Recognition of an SRPBCC family protein by a nanobody

The starting design was a nanobody (VHH) modelled against an SRPBCC family protein from Actinomycetes.

Target sequence: MRKKLITEVSGVVAAPVDRVWRALLDDRPRYEMKTELGEHTVAYQGGWWYRGEWAVVADPEGTRVIHRVYDVAERLSWAVTLVNKFFHGFDEQTRRSFAEGLARIGERLGCAARLT

Starting nanobody: QVQLVESGGGLVQAGGSLRLSCAASGFTLSNGITAWYRQAPGKEREWVAAINNRTGATRYADSVKGRFTISRDNAKNTVYLQMNSLKPEDTAVYYCNVFRLGGGLPPDYYWGQGTQVTVSA

Co-folded model of the target and the binder:
């Protein structure tokens, strides 16, 4: 499968990995999407372009949450200019949505959460 | 309650035109990506066109470039597909799909129920 990274965001939640992982899984998509679940990783894929990947790993301050968004539409990868035009501003939207999600997890777990 | 409703399908002769509408209710399209898909009998659903509702940027499948135009009217919370120079091969059920960042970790991902387009020779 060819995939092109559109954006990557990360943050830290001040809680143990297993707690953060369970909280992240509770935020799975509200609709059926193709889902690939692994060890502290989940990916979901839908539509003509979207793949979202999530991972959690240990961090000195708790747990690092990493989210990557890919374009998986079939096309030649050197057409970066066309991809950039269509997704202009999507990284900022993703970062904002991710921050809201981390804050929700932090509130649920009673702990700090921050972007990095 | 979230809903996407397609309309504008019908029977048309080859060479004719149709305009499909996808109207959203219960959520706003303006920060999302709207796409049209189609599925002919016995075939897999295929992507046709997409628009970034925020910016107006568009993309098309090669099979429809130059014949179909996707557009939006954010004030009416609606996306359109203008289909010109229709061919019998365009016969399918057309579905509207919306991807939207919903202010949380999981994106919103909605499908309409579809509208039939039939192009006669």
């Amino acid at each position: 499968m060819r995939k092109k990274l559109i954006t990557e965001v990360s943050g830290v939640v001040a809680a143990p990995v297993d707690r953060v992982w369970r909280a992240l899984l509770d935020d799975r998509p509200r609709y059926e999407m193709k889902t690939e679940l692994g060890e502290h990783t989940v990916a979901y894929q839908g539509g003509w372009w979207y793949r979202g990947e999530w991972a959690v790993v240990a961090d000195p301050e708790g747990t690092r949450v990493i989210h990557r968004v890919y374009d998986v539409a079939e096309r030649l990868s050197w057409a970066v200019t066309l991809v950039n035009k269509f997704f202009h501003g999507f990284d900022e939207q993703t970062r904002r949505s991710f921050a809201e999600g981390l804050a929700r997890i932090g509130e649920r777990l009673g702990c700090a959460a921050r972007l990095t | 309650q979230v809903q996407l409703v397609e309309s504008g399908g019908g029977l048309v002769q080859a060479g004719g035109s149709l305009r499909l509408s996808c109207a959203a209710s219960g959520f706003t399209l303006s920060n999302g990506i709207t796409a049209w898909y189609r599925q002919a009998p016995g075939k897999e659903r295929e992507w046709v066109a997409a628009i970034n509702n925020r910016t107006g940027a568009t993309r098309y499948a090669d099979s429809v470039k130059g014949r179909f135009t996707i557009s939006r009217d954010n004030a009416k919370n609606t996306v359109y597909l203008q289909m010109n120079s229709l061919k019998p091969e365009d016969t399918a059920v057309y579905y509207c799909n919306v991807f939207r960042l919903g202010g949380g970790l999981p994106p919103d991902y909605y499908w309409g129920q579809g509208t039939q387009v039939t192009v006669s020779a």

All structures and outcomes here were computed rather than measured, with each predicted complex judged at its interface. Residues are numbered sequentially along each chain, not by an antibody scheme.

The nanobody's framework and CDR2 gathered around target Trp48 and Phe86, while Ile33 of CDR1 met target Trp49, Phe86 and Phe87. In CDR3, Phe99 and Leu101 shared target Phe90, Leu105 lay among mostly nonpolar residues, Pro106 rested on target Asp27 to Pro29, and Tyr109 and Tyr110 met target Tyr31. Each candidate was made from, and compared with, the best design so far, called the reference.

1. Histidine in place of Leu101 was predicted to be tolerated. The imidazole kept this CDR3 position's contacts with target Phe90, Gln93 and Thr94, reached Ser97 and hydrogen-bonded to Thr94. Binder Asn31 lost a hydrogen bond and Asp108 a salt bridge, perhaps offsetting the gain, and the starting design remained the reference.

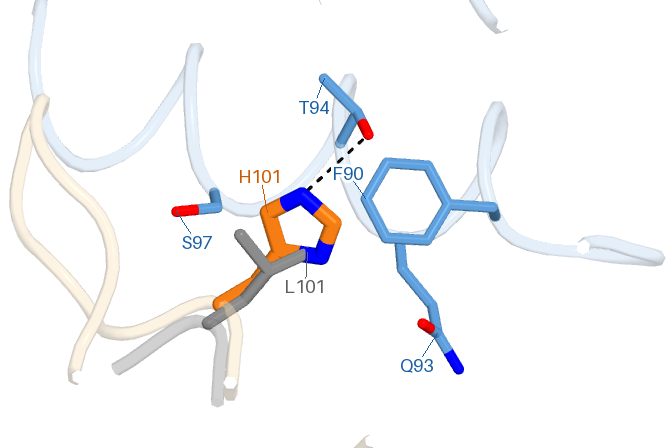
Histidine (orange) in place of Leu101 (gray), with target Phe90, Gln93, Thr94 and Ser97 (blue). Throughout, dashed lines are the polar contacts of just the one model drawn; some don't hold up in repeat predictions, and the text doesn't count them.

2. Aspartate in place of Leu105 gave a far poorer predicted binder. The CDR3 leucine had nestled among target Leu24, Trp54, Phe98 and Ile105, next to Asp27. The candidate could not be placed reliably, so its contacts are unknown, but burying a carboxylate in oily surroundings near another acid would probably be costly.

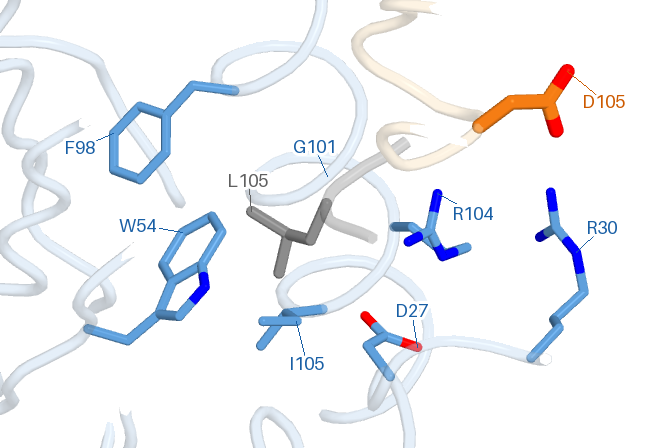
Aspartate in place of Leu105, laid onto the earlier design's pose, with target Asp27, Trp54, Phe98 and Ile105.

3. Serine in place of Gly103, with glutamate in place of Pro106, left the modelled interface about as good as before. In CDR3, the backbone of Ser103 hydrogen-bonded to target Arg104. Glu106 gave up proline's contacts with target Asp27 and Arg28, but reached Tyr44 and hydrogen-bonded to Tyr50 and Trp54. The cost of stripping water from its charge may have cancelled these gains, and neither mutation was kept.

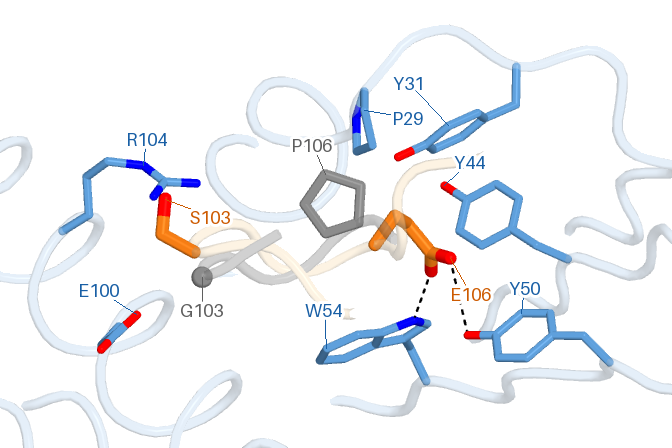
Glutamate in place of Pro106 and serine in place of Gly103, with target Tyr44, Tyr50, Trp54 and Arg104.

4. Leucine in place of Ile33 was predicted to be neutral and was not retained. Either isomer let CDR1 touch target Trp49, Phe86 and Phe87, suggesting that this aromatic patch was indifferent to where the side chain branched. The salt bridge from binder Asp108 to target Arg30 disappeared at no evident cost.

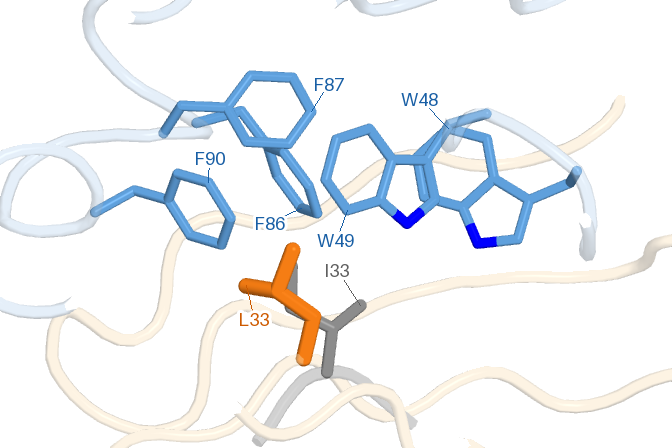
Leucine in place of Ile33, with target Trp49, Phe86 and Phe87.

5. With isoleucine in place of Thr58, predicted binding was essentially unchanged, and the reference stood. Both residues only grazed target Phe86, so added hydrophobicity at this CDR2 position apparently had little surface to act on.

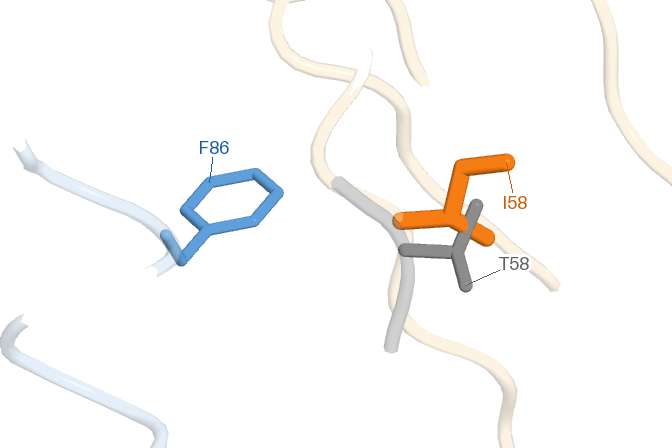
Isoleucine in place of Thr58, with target Phe86.

6. Glycine in place of Tyr110 made the modelled interface deteriorate. The CDR3 ring had leaned against target Tyr31, which glycine scarcely reached, and neighbouring binder Tyr109 lost its packing against target Gly47. New contacts with target Trp48 and Ser77 did not compensate. Lost aromatic contact and a more flexible loop were both plausible causes.

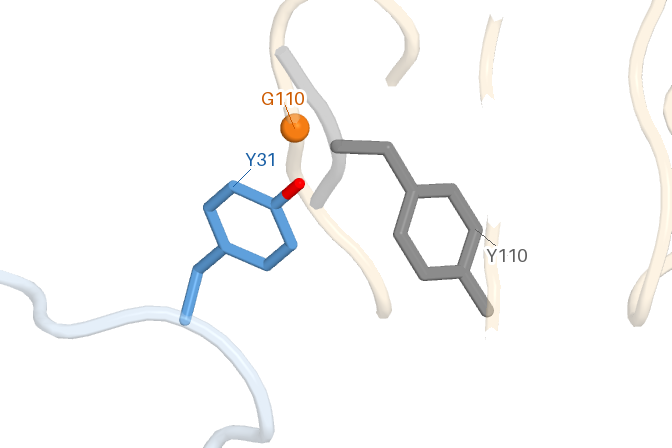
Glycine in place of Tyr110, with target Tyr31.

7. Alanine in place of Gly103 was predicted to be tolerated, without benefit. Glycine had only skirted target Ser97, Glu100 and Arg104, whereas the alanine backbone hydrogen-bonded to Arg104, as serine's had. This seemingly peripheral bond may have been worth little in competition with water, and glycine stayed.

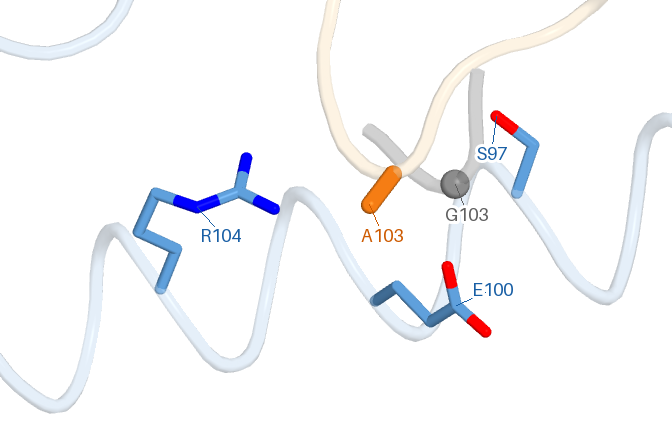
Alanine in place of Gly103, with target Ser97, Glu100 and Arg104.

8. Lysine in place of Leu101, together with phenylalanine in place of Pro107, was predicted to destabilize the complex severely. The leucine had touched target Phe90, Gln93 and Thr94, and the proline target Tyr50, but no trustworthy arrangement emerged for their replacements. A buried charge, an oversized ring or the loss of proline's rigidity could each have disturbed CDR3.

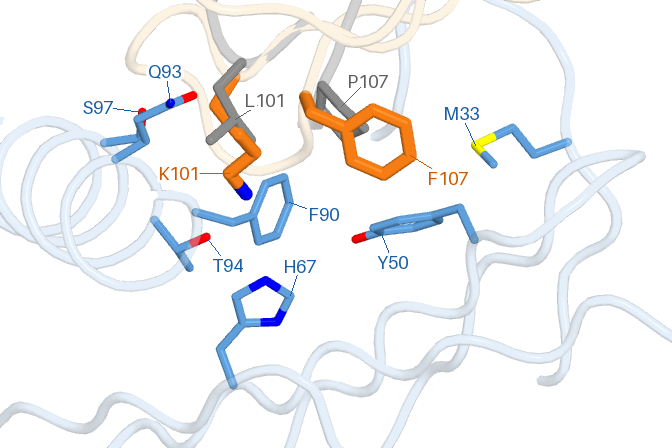
Lysine in place of Leu101 and phenylalanine in place of Pro107, with target Tyr50, Phe90, Gln93 and Thr94.

9. With asparagine in place of Thr55, the modelled interface improved. Threonine had merely brushed target His88, whereas asparagine hydrogen-bonded to the target backbone at Lys85, Phe86 and His88. Its amide extends farther than a threonine hydroxyl, which probably let CDR2 reach these main-chain groups. Although binder Asp108 lost its salt bridge, this candidate became the reference.

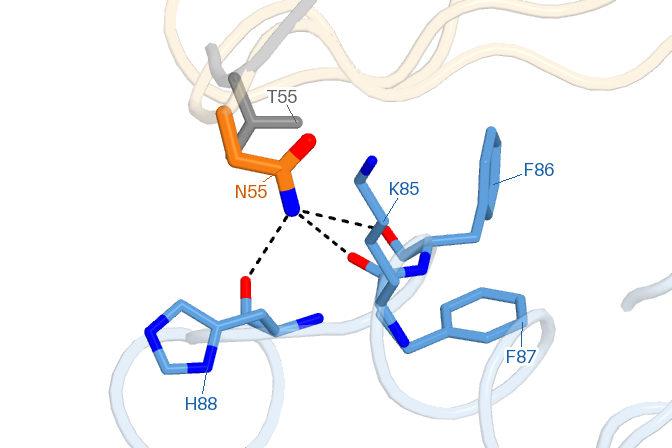
Asparagine in place of Thr55, with target Lys85, Phe86, Phe87 and His88.

10. Leucine in place of Phe99 and aspartate in place of Pro106 produced a poorer predicted binder. Leu99 still met target Trp49 and Tyr50 but fell short of Phe90. Asp106 left target Arg28 and hydrogen-bonded to target Trp54. Either the thinner aromatic packing or a charge among the target's rings might have been responsible.

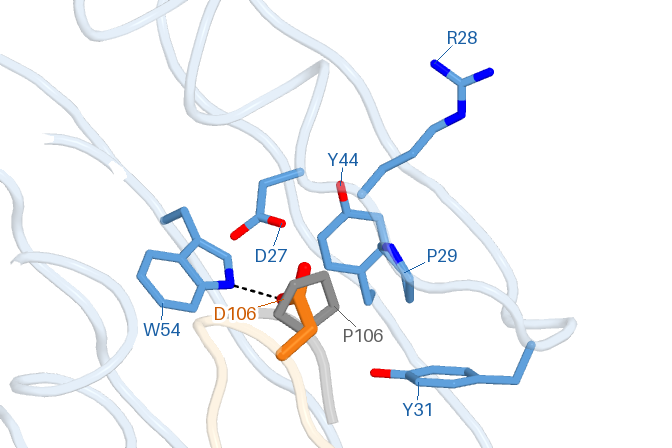
Aspartate in place of Pro106, with target Arg28, Pro29, Tyr44 and Trp54.

11. Leucine in place of Ala50, combined with glutamine in place of Tyr109, was predicted to be highly damaging. In CDR2, Leu50 added target Phe86 to alanine's contact with Trp48. In CDR3, Gln109 preserved the hydrogen bond to the backbone of target Gly47 but lost Met33. Crowding at position 50 or lost nonpolar contact at 109 could explain the result, but the two were not separated.

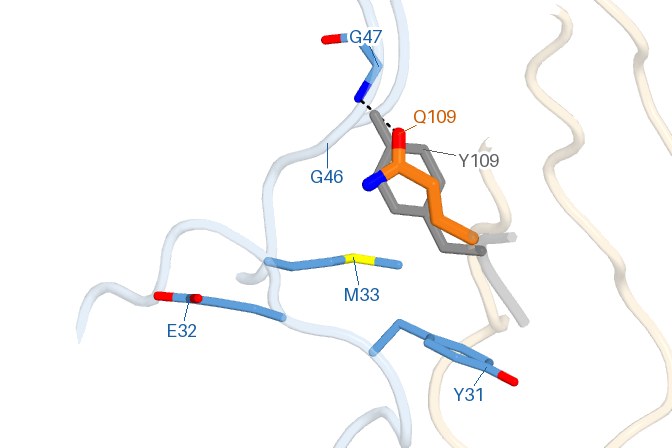
Glutamine in place of Tyr109, with target Tyr31, Met33 and Gly47.

12. With valine in place of Ala50 and asparagine in place of Arg59, the modelled interface deteriorated sharply. The long CDR2 arginine had lain against target Trp48, Trp78 and Phe86 and formed a salt bridge with Asp71; asparagine retained only Trp78. Val50 gained target Phe86, while binder Ile33 lost target Phe87. Shortening residue 59 was a plausible cause, though enlarging residue 50 was again suspect.

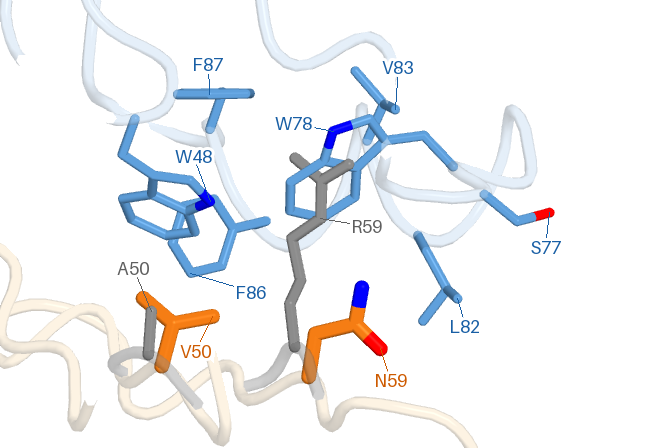
Asparagine in place of Arg59 and valine in place of Ala50, with target Trp48, Trp78, Phe86 and Phe87.

13. Leucine in place of Tyr109 made an equivalent predicted binder and was not adopted. It gave up the hydrogen bond to the backbone of target Gly47, but touched both Met33 and Tyr31. Nonpolar contact therefore seemed able to stand in for that bond.

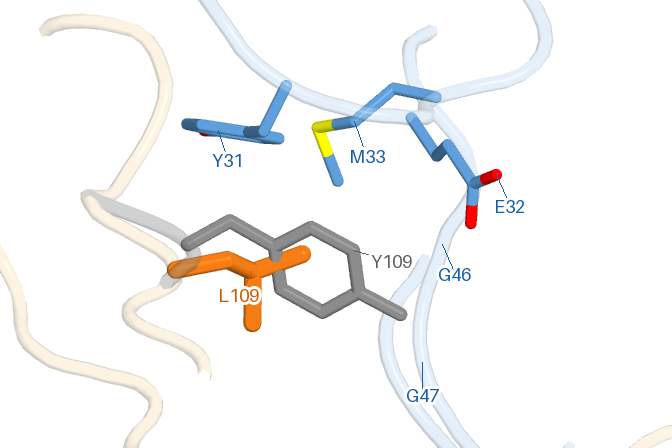
Leucine in place of Tyr109, with target Tyr31, Met33 and Gly47.

14. Methionine in place of Phe99 was predicted to destabilize the complex. Like the leucine of candidate 10, it kept target Trp49 and Tyr50 but lost Phe90. Coming alone, this mutation suggested more directly that incomplete coverage of the aromatic cluster carried a cost.

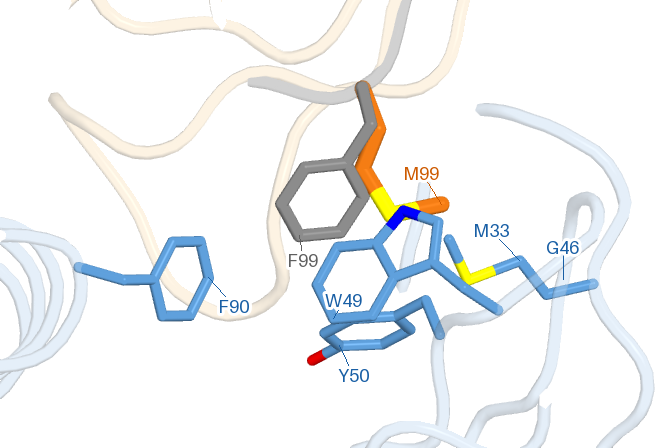
Methionine in place of Phe99, with target Trp49, Tyr50 and Phe90.

15. Tyrosine in place of Pro106 gave a far better predicted binder. It retained proline's contacts with target Arg28, Pro29 and Tyr44, extended to Leu24, Asp27 and Trp54, and hydrogen-bonded to the Leu24 backbone. Binder Leu105 and Pro107 also made new interactions with target Trp54. The ring appeared to fill space that proline had left open while offering a hydroxyl to the target's main chain. This candidate became the reference.

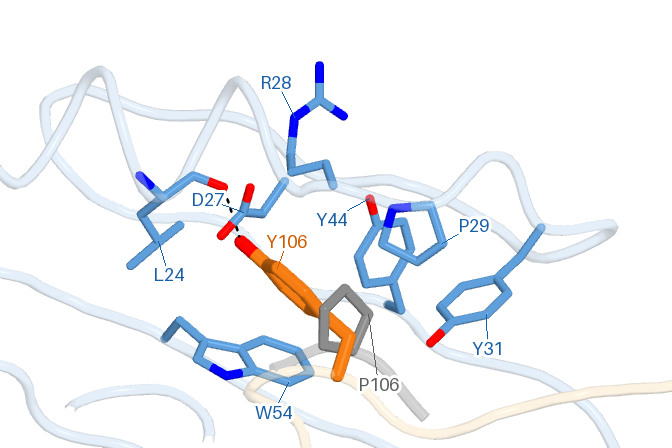
Tyrosine in place of Pro106, with target Leu24, Asp27, Arg28, Pro29, Tyr44 and Trp54.

16. Serine in place of Asn55 and leucine in place of Tyr106 were together predicted to destabilize the complex greatly. The short serine lost the hydrogen bonds to the backbone of target Phe86 and His88. Leu106 kept most of tyrosine's neighbours but neither touched nor bonded to target Leu24. Both positions thus lost their hold on the target backbone, and the penalty could not be assigned to either alone.

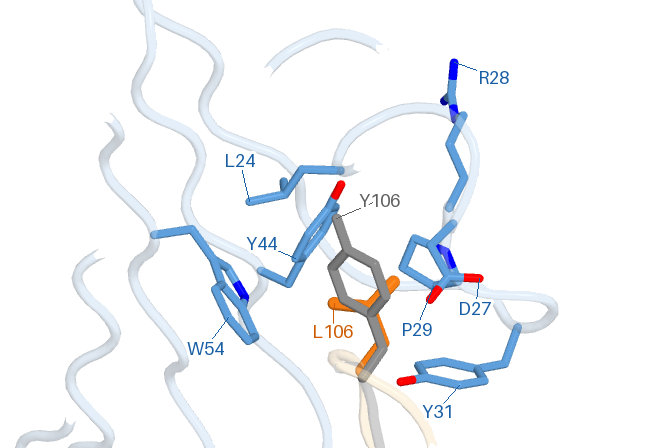
Leucine in place of Tyr106, with target Leu24, Pro29, Tyr44 and Trp54.

17. Leucine in place of Phe99, with tyrosine in place of Leu101, was predicted to be advantageous. Tyr101 kept target Phe90 and Thr94, left Gln93, reached Val69 and Ser97, and hydrogen-bonded to Tyr50 and His67. Leu99 this time held target Phe90 as well as Trp49 and Tyr50. The smaller residue may have made room for the larger, although neither was tested alone. Both entered the reference.

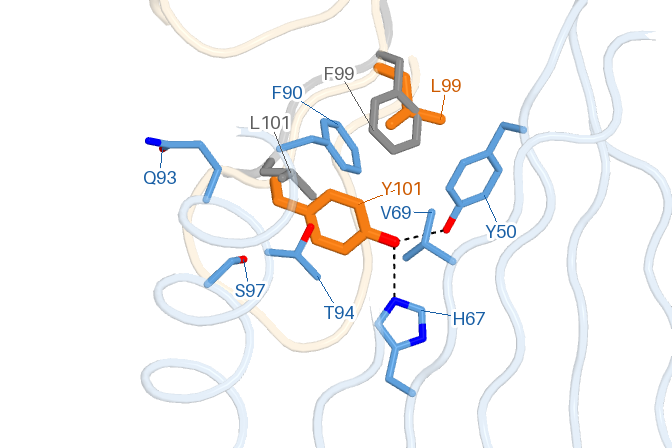
Tyrosine in place of Leu101 and leucine in place of Phe99, with target Tyr50, His67, Val69 and Phe90.

18. Aspartate in place of Gly104 had little net effect on predicted binding and was not kept. It formed a salt bridge with target Arg104 but lost glycine's backbone-to-backbone hydrogen bond with target Ser97. Binder Leu105 exchanged target Gly101 and Leu102 for Trp54, and binder Leu99 lost target Trp49, so the new ion pair apparently only balanced what was given up.

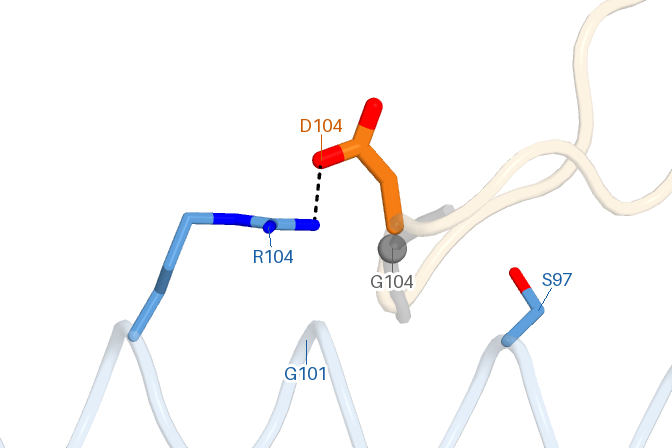
Aspartate in place of Gly104, with target Ser97, Gly101 and Arg104.

The best design overall was candidate 17, which combined asparagine in place of Thr55, leucine in place of Phe99, and tyrosine in place of both Leu101 and Pro106. It was a far better predicted binder than the starting design, and its interface was modelled with confidence.

Final nanobody: QVQLVESGGGLVQAGGSLRLSCAASGFTLSNGITAWYRQAPGKEREWVAAINNRNGATRYADSVKGRFTISRDNAKNTVYLQMNSLKPEDTAVYYCNVLRYGGGLYPDYYWGQGTQVTVSA

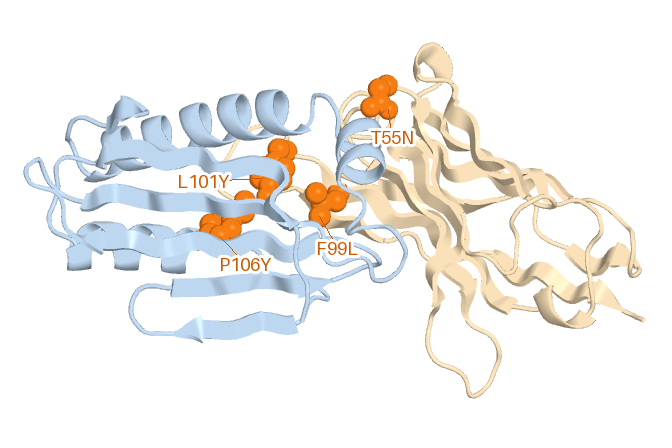
The whole final complex, with the target in pale blue, the binder in pale orange and side chains that differ from the start as orange spheres.

Against this target, the predictions favored a CDR3 that combined nonpolar bulk with well-placed hydrogen bonds. The clearest case was tyrosine at binder position 106, lying against target Tyr44 and Trp54 and bonded to the Leu24 backbone. Tyrosine at 101, bonded to target Tyr50 and His67, was favored in partnership with leucine at 99, a position that seemed to need contact with target Phe90. Position 105 suited a hydrophobic leucine, 109 accepted tyrosine or leucine, and 110 preferred tyrosine to glycine. In CDR2, the models favored asparagine at 55 to engage the target backbone, with small Ala50 and long Arg59 retained beside target Trp48.

The predictions argued against aspartate at binder position 105, methionine at 99 and removal of the ring at 110. Paired mutations also cast doubt, less certainly, on lysine at 101, phenylalanine at 107, larger residues at 50 and a shorter one at 59. Acids at 106 appeared in no improved candidate, and new polar contacts from 103 or 104 to target Arg104 brought no predicted gain.